# Design review: a minibinder for an archaeal glutaredoxin domain-containing protein

The target is a glutaredoxin domain-containing protein from a Thermoproteota archaeon.

Target sequence: MFLLVRSKEKESLEAIQLVRRKGLEVEILDAGDPSVAPYLVQEIGTAVTPTLVVGNYVLPGLNLIREFLESKISGGG

Starting binder: SMMVFMAKVILENLQVLLEYNKNLSESLRKAAERLIEILKKILESKDPREKFKEYKKELYEIAKKHFNSSSVLIRKIKRMILDLVAQ

The two are predicted to dock like this:
Amino acid sequence: MFLLVRSKEKESLEAIQLVRRKGLEVEILDAGDPSVAPYLVQEIGTAVTPTLVVGNYVLPGLNLIREFLESKISGGG
Amino acid sequence: SMMVFMAKVILENLQVLLEYNKNLSESLRKAAERLIEILKKILESKDPREKFKEYKKELYEIAKKHFNSSSVLIRKIKRMILDLVAQ
Repeated sequence: MFLLVRSKEKESLEAIQLVRRKGLEVEILDAGDPSVAPYLVQEIGTAVTPTLVVGNYVLPGLNLIREFLESKISGGG
Repeated sequence: SMMVFMAKVILENLQVLLEYNKNLSESLRKAAERLIEILKKILESKDPREKFKEYKKELYEIAKKHFNSSSVLIRKIKRMILDLVAQ
């Protein structure tokens, strides 16, 4: 599970706080980092941020990320 | 529900695909647009589960026929559609 972010983007910062508040172990990757950029194109086809990647699923945008995290905590599903 | 959430996720990824990949083949572009149309109908329905059952076979056939690419995003979208129709 990893969270793709941009360090100066408000929605990215909100996503970081949300995953940390939920106590999840998430690898945080910066889309502005040149060592990460080639893998972003390979893994998701774009550098949309924030994006949460969970197994085979790509969750672009804070709204989907929040909906997933709320569902995972309350329903486990 | 999980089906509704998965449909939202797939819809968003299809929109990202079209927005950031202007050089898609015409057949893949039209397939993605048809999938977007279907997923919107499911999500806007008063009974999304029943509407999903109506389109389940078409979702499967479009994914299997058109979403065959070396692109990781296209393969991930195909996988998510196949997981949805396995519900």

All structures and outcomes here are computed predictions, not measurements.

## The two contacting helices

Trial 1 is V72T+D83Y, both in binder helix 4. V72 rests against target Q42 and E43, and D83 hydrogen-bonds to target Y57. Placed in the starting design, the pair shifts predicted binding unfavorably. T72 gains a hydrogen bond to the target's Q42 backbone, but Y83 only grazes target Y57. Losing the aspartate's bond may outweigh the gain.

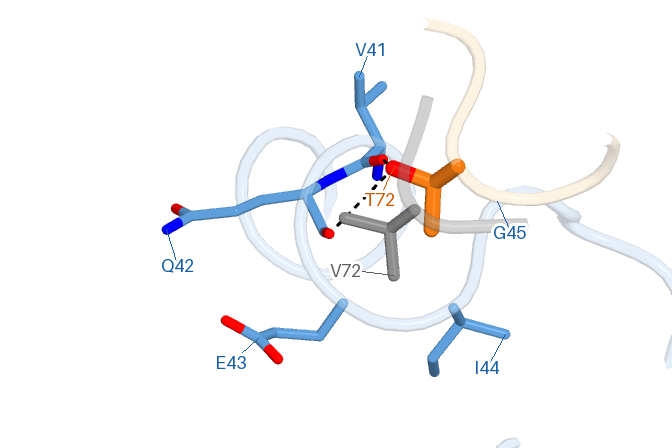
V72T beside target Q42, E43 and G45, with the old side chain in gray, the new one in orange and target residues in blue. In every panel, a dashed line is a polar contact in that particular model; a bond that most other predictions lack is treated as absent in the text.

Trial 2 is F5R+K8R, in binder helix 1. F5 lies against target L59, E67 and F68, and K8 forms a salt bridge with target E67. Were the binder to take on both, the predicted result would be a large loss of binding. No reliable complex emerges. Arginine could preserve the salt bridge, so the likelier problem is a charge replacing F5 on a mostly nonpolar patch.

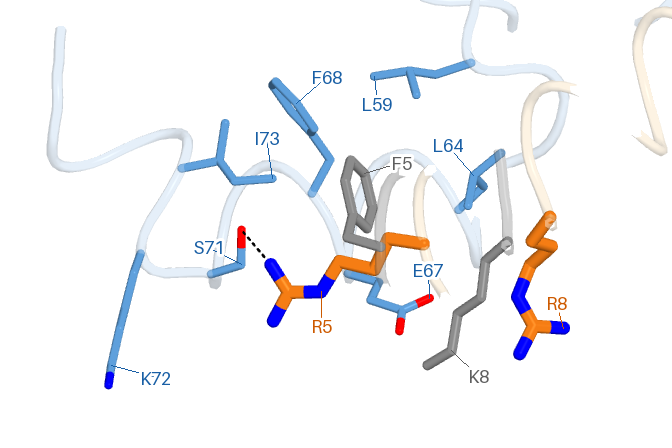
F5R+K8R near target L59, L64, E67 and F68.

Trial 3 is E12K+V16I. E12 touches target P60 and L64, while V16 meets target T46, V48 and P60. The prediction for the pair is an improvement, and it becomes the baseline. K12 keeps the same partners, I16 holds target V48 and P60, and F5 now reaches target L64. Lysine's longer hydrocarbon stem and isoleucine's extra carbon may both suit this nonpolar surface, though neither is tested alone.

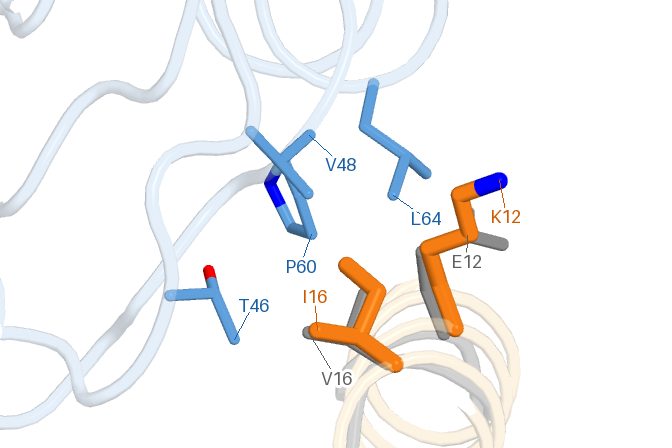
E12K+V16I with target T46, V48, P60 and L64.

Trial 4 is K8Y+N13L. K8 pairs with target E67, and N13 hydrogen-bonds to the target's V58 backbone while touching target P60. My read of the prediction is probably a large loss in affinity. The binder finds no dependable placement. Tyrosine cannot form the salt bridge, nor leucine's side chain the hydrogen bond, so two polar anchors may go at once.

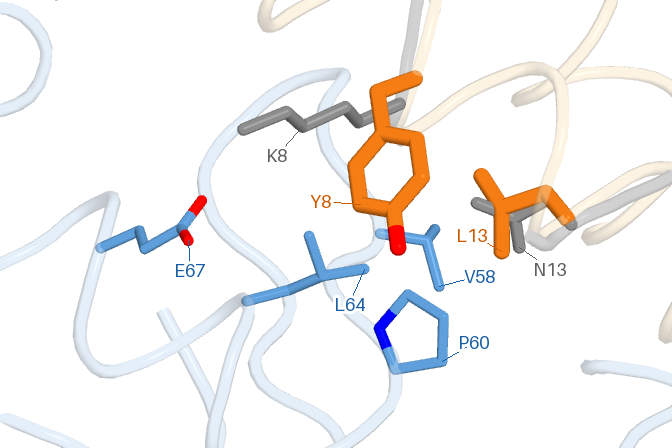
K8Y+N13L near target V58, P60, L64 and E67.

Trial 5 is F5H+D83G. F5 now covers target L59, L64, E67 and F68, and D83 bonds to target Y57. As I see it, this is a major predicted loss for binding. The modelled arrangement becomes uncertain. Histidine is smaller and more polar than phenylalanine, while glycine removes a hydrogen-bonding group and tends to loosen helices. Either could be responsible.

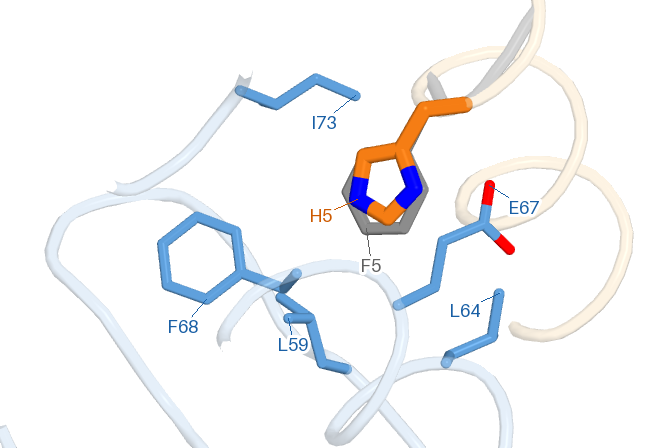
F5H, laid onto the earlier design's pose, near target L59, L64 and F68.

## The V48 loop and the surface around P60

Trial 6 is I16G+R79Y. I16 sits against target V48 and P60, and R79 against target N56. With these edits, predicted affinity falls sharply. Y79 still meets target N56, but G16 merely brushes target G45. Binder F5 and V9 lose target L64, and N13 loses target P60, suggesting that helix 1 seats poorly without a side chain at 16.

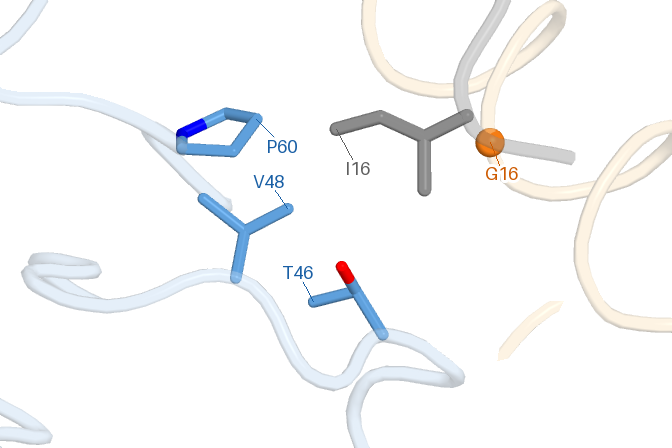
I16G beside target T46, V48 and P60.

Trial 7 is M2E+Y20N. M2 has no consistent partner, and Y20 leans on target V48. Placed in the baseline, the pair leaves predicted binding about where it was and is not kept. E2 forms a salt bridge with target K72, while N20 scarcely reaches target V48. The changes may cancel, or both positions may matter little.

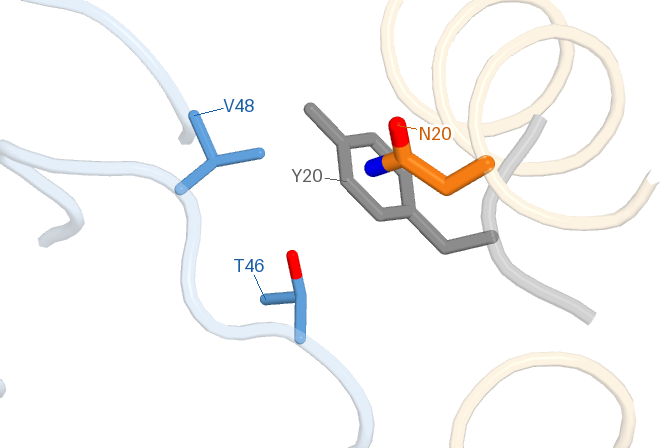
Y20N beside target T46 and V48.

Trial 8 is F5N+V9A. F5 spans the target's L59, L64 and F68 patch, and V9 adjoins target L64. Were the binder to adopt these, a severe loss of binding would be expected. No trustworthy binding mode remains. Both edits shrink hydrophobic side chains on neighboring helical turns, probably leaving the patch poorly covered.

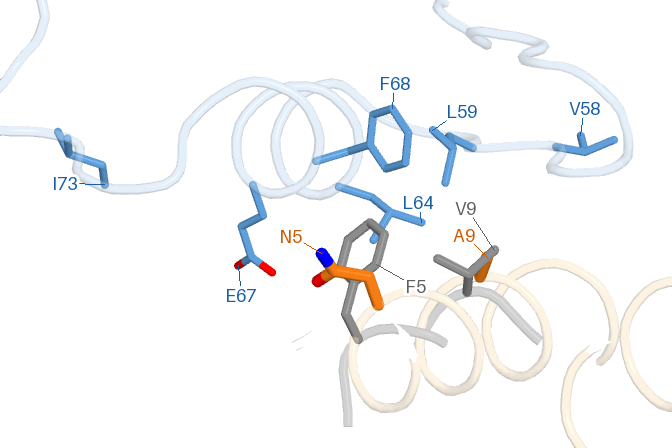
F5N+V9A facing target L59, L64 and F68.

Trial 9 is S1K+M80A. S1, at the binder's tip, makes no lasting contact, and M80 lies against target Y57. In summary, the pair is a large predicted setback. K1 also finds no steady partner, A80 still touches target Y57, and N13 loses target P60. Alanine probably covers too little of the tyrosine ring, although an effect of S1K cannot be excluded.

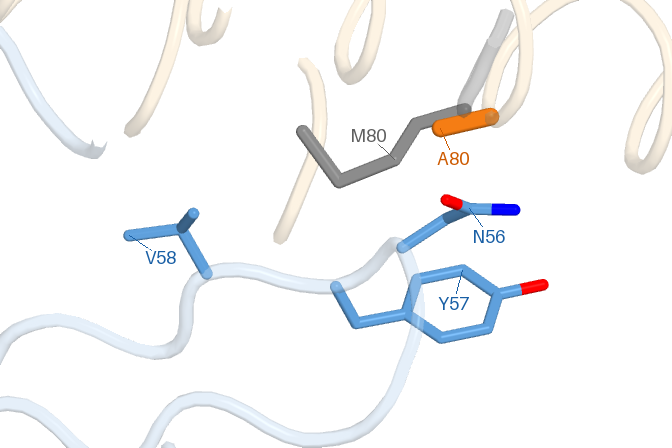
M80A beside target N56, Y57 and V58.

Trial 10 is K12Y+N13E. K12 runs along target P60 and L64, and N13 bonds to the target's V58 backbone. I read the prediction as a probable steep drop in affinity. The binder's position is unresolved. Glutamate, like leucine earlier, lacks the amide that can donate a hydrogen bond to a backbone carbonyl. The tyrosine may also crowd the site.

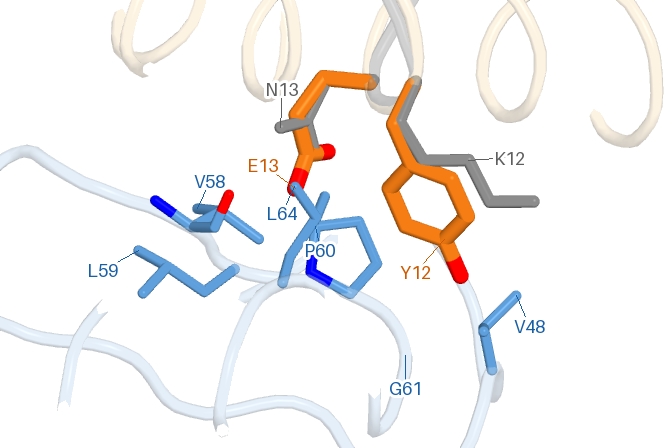
K12Y+N13E, laid onto the earlier design's pose, near target V58, P60 and L64.

## The Y57 strand and its neighbors

Trial 11 is M6L+R79A. M6 contacts target Y57, and R79 contacts target N56. To my eye, this is a predicted gain for binding, and it becomes the new baseline. L6 and A79 keep the same partners, and binder K76 now also touches target N56. Trimming the arginine may make room for K76, or the less flexible leucine may settle more readily against the tyrosine.

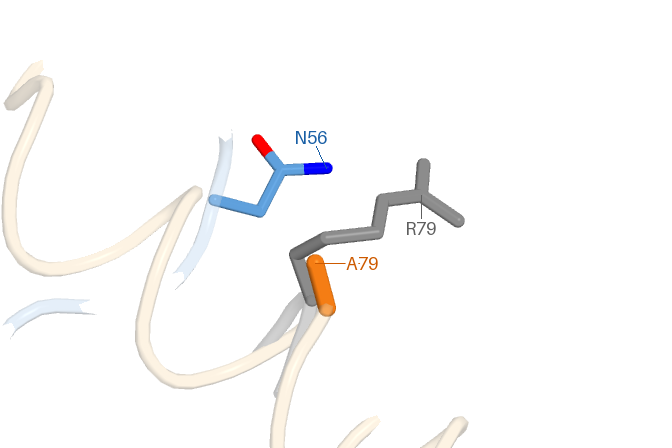
R79A beside target N56.

Trial 12 is L6H+I16M. L6 rests on target Y57, and I16 on target T46, V48 and P60. With these edits, modelled affinity drops steeply. H6 adds a hydrogen bond to target Y57, M16 keeps the same partners, and V9 loses target L64. The contacts hardly explain so large a drop. Burying a polar histidine or giving up isoleucine's branched shape may be costly.

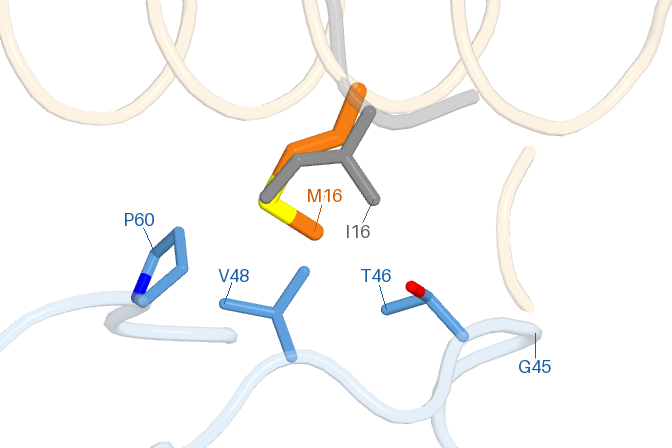
I16M with target T46, V48 and P60.

Trial 13 is K8W+M80K. K8 makes the salt bridge to target E67, and M80 covers target Y57. Placed in the baseline, the pair moves predicted binding strongly in the unfavorable direction. The complex has no well-defined geometry. Tryptophan cannot pair with the glutamate's charge, and lysine brings a charge where methionine offered nonpolar contact, so both are suspects.

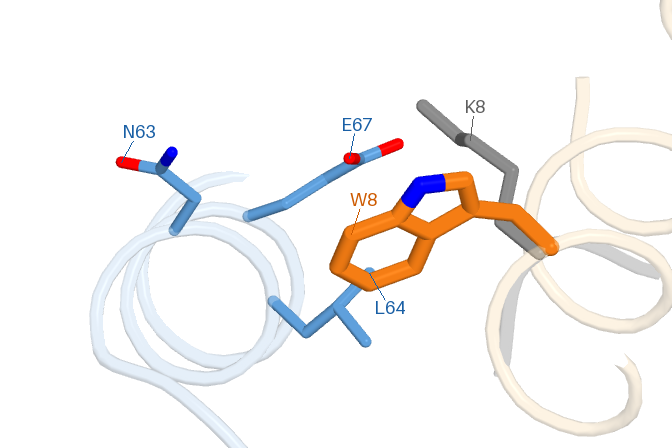
K8W, laid onto the earlier design's pose, near target N63, L64 and E67.

Trial 14 is I16T+Y20D. I16 meets target T46, V48 and P60, while Y20 now only skims that loop. Were the binder to take these on, predicted binding would weaken. T16 and D20 make only glancing contact with the loop. Threonine is branched but smaller and more polar than isoleucine, so lost hydrophobic contact is a plausible cause.

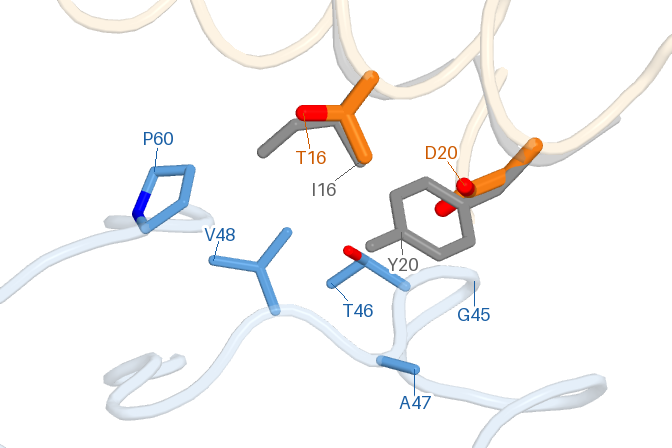
I16T+Y20D beside target T46, A47, V48 and P60.

Trial 15 is V9W+K76Q. V9 sits against target L59 and L64. K76 hydrogen-bonds to the target's G55 backbone and touches target N56 and V58. The computed verdict is a major setback. No convincing fit is found. Tryptophan is probably too large for the valine's space, and the shorter glutamine may miss the backbone.

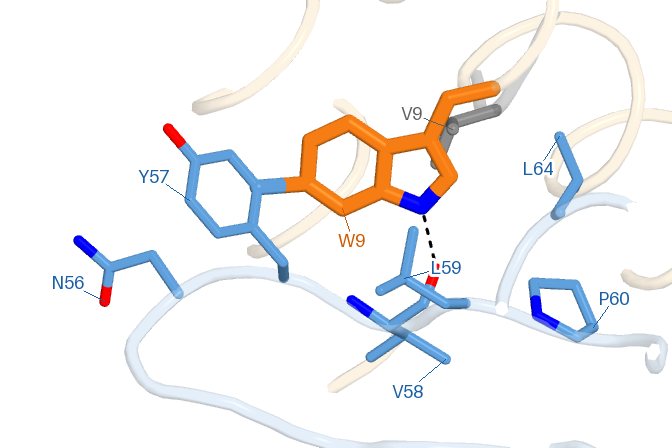
V9W facing target V58, L59, P60 and L64.

Trial 16 is F5W+K76L. F5 covers target L59, L64, E67 and F68, and K76 bonds to the target's G55 backbone. My read is a probable loss in predicted affinity. W5 extends to target Y57 and I73 and hydrogen-bonds to the target's L64 backbone. L76 keeps target N56 and V58 but loses the bond to G55. That loss, or an awkward fit of the larger ring, may outweigh the added contacts.

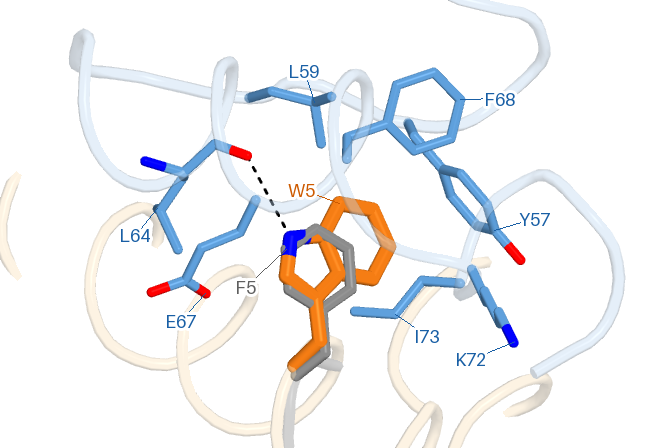
F5W with target Y57, L59, L64, F68 and I73.

## The whole interface

The best design comes from trial 11 and carries M6L+E12K+V16I+R79A. It is predicted to bind far better than the start, with a confidently modelled interface.

Final binder: SMMVFLAKVILKNLQILLEYNKNLSESLRKAAERLIEILKKILESKDPREKFKEYKKELYEIAKKHFNSSSVLIRKIKAMILDLVAQ

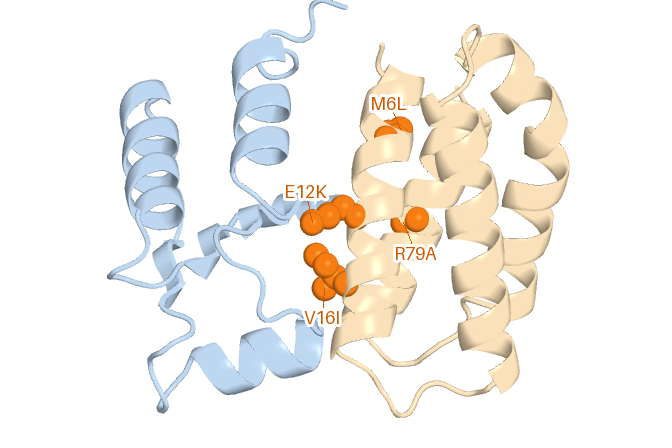
The final complex, with the target in pale blue, the binder in pale orange and side chains that differ from the start as orange spheres.

The predictions favor a fitted hydrophobic face on binder helix 1: phenylalanine at 5 over target L59, L64 and F68, valine at 9 beside it, and isoleucine at 16 against target V48 and P60. They also favor binder L6 and M80 against target Y57, K12 along target P60 and L64, and alanine at 79. Because every trial pairs edits, these individual preferences remain inferences.

Four polar links appear worth keeping: binder K8 to target E67, N13 to the target's V58 backbone, K76 to the target's G55 backbone, and D83 to target Y57. Binder positions 2 and 20 look more tolerant. The predictions disfavor polar residues at 5 or 6, large rings at 8 or 9, and shrinking 16 or 80. A new hydrogen bond or salt bridge is no assurance of a gain when it comes at the expense of existing contacts.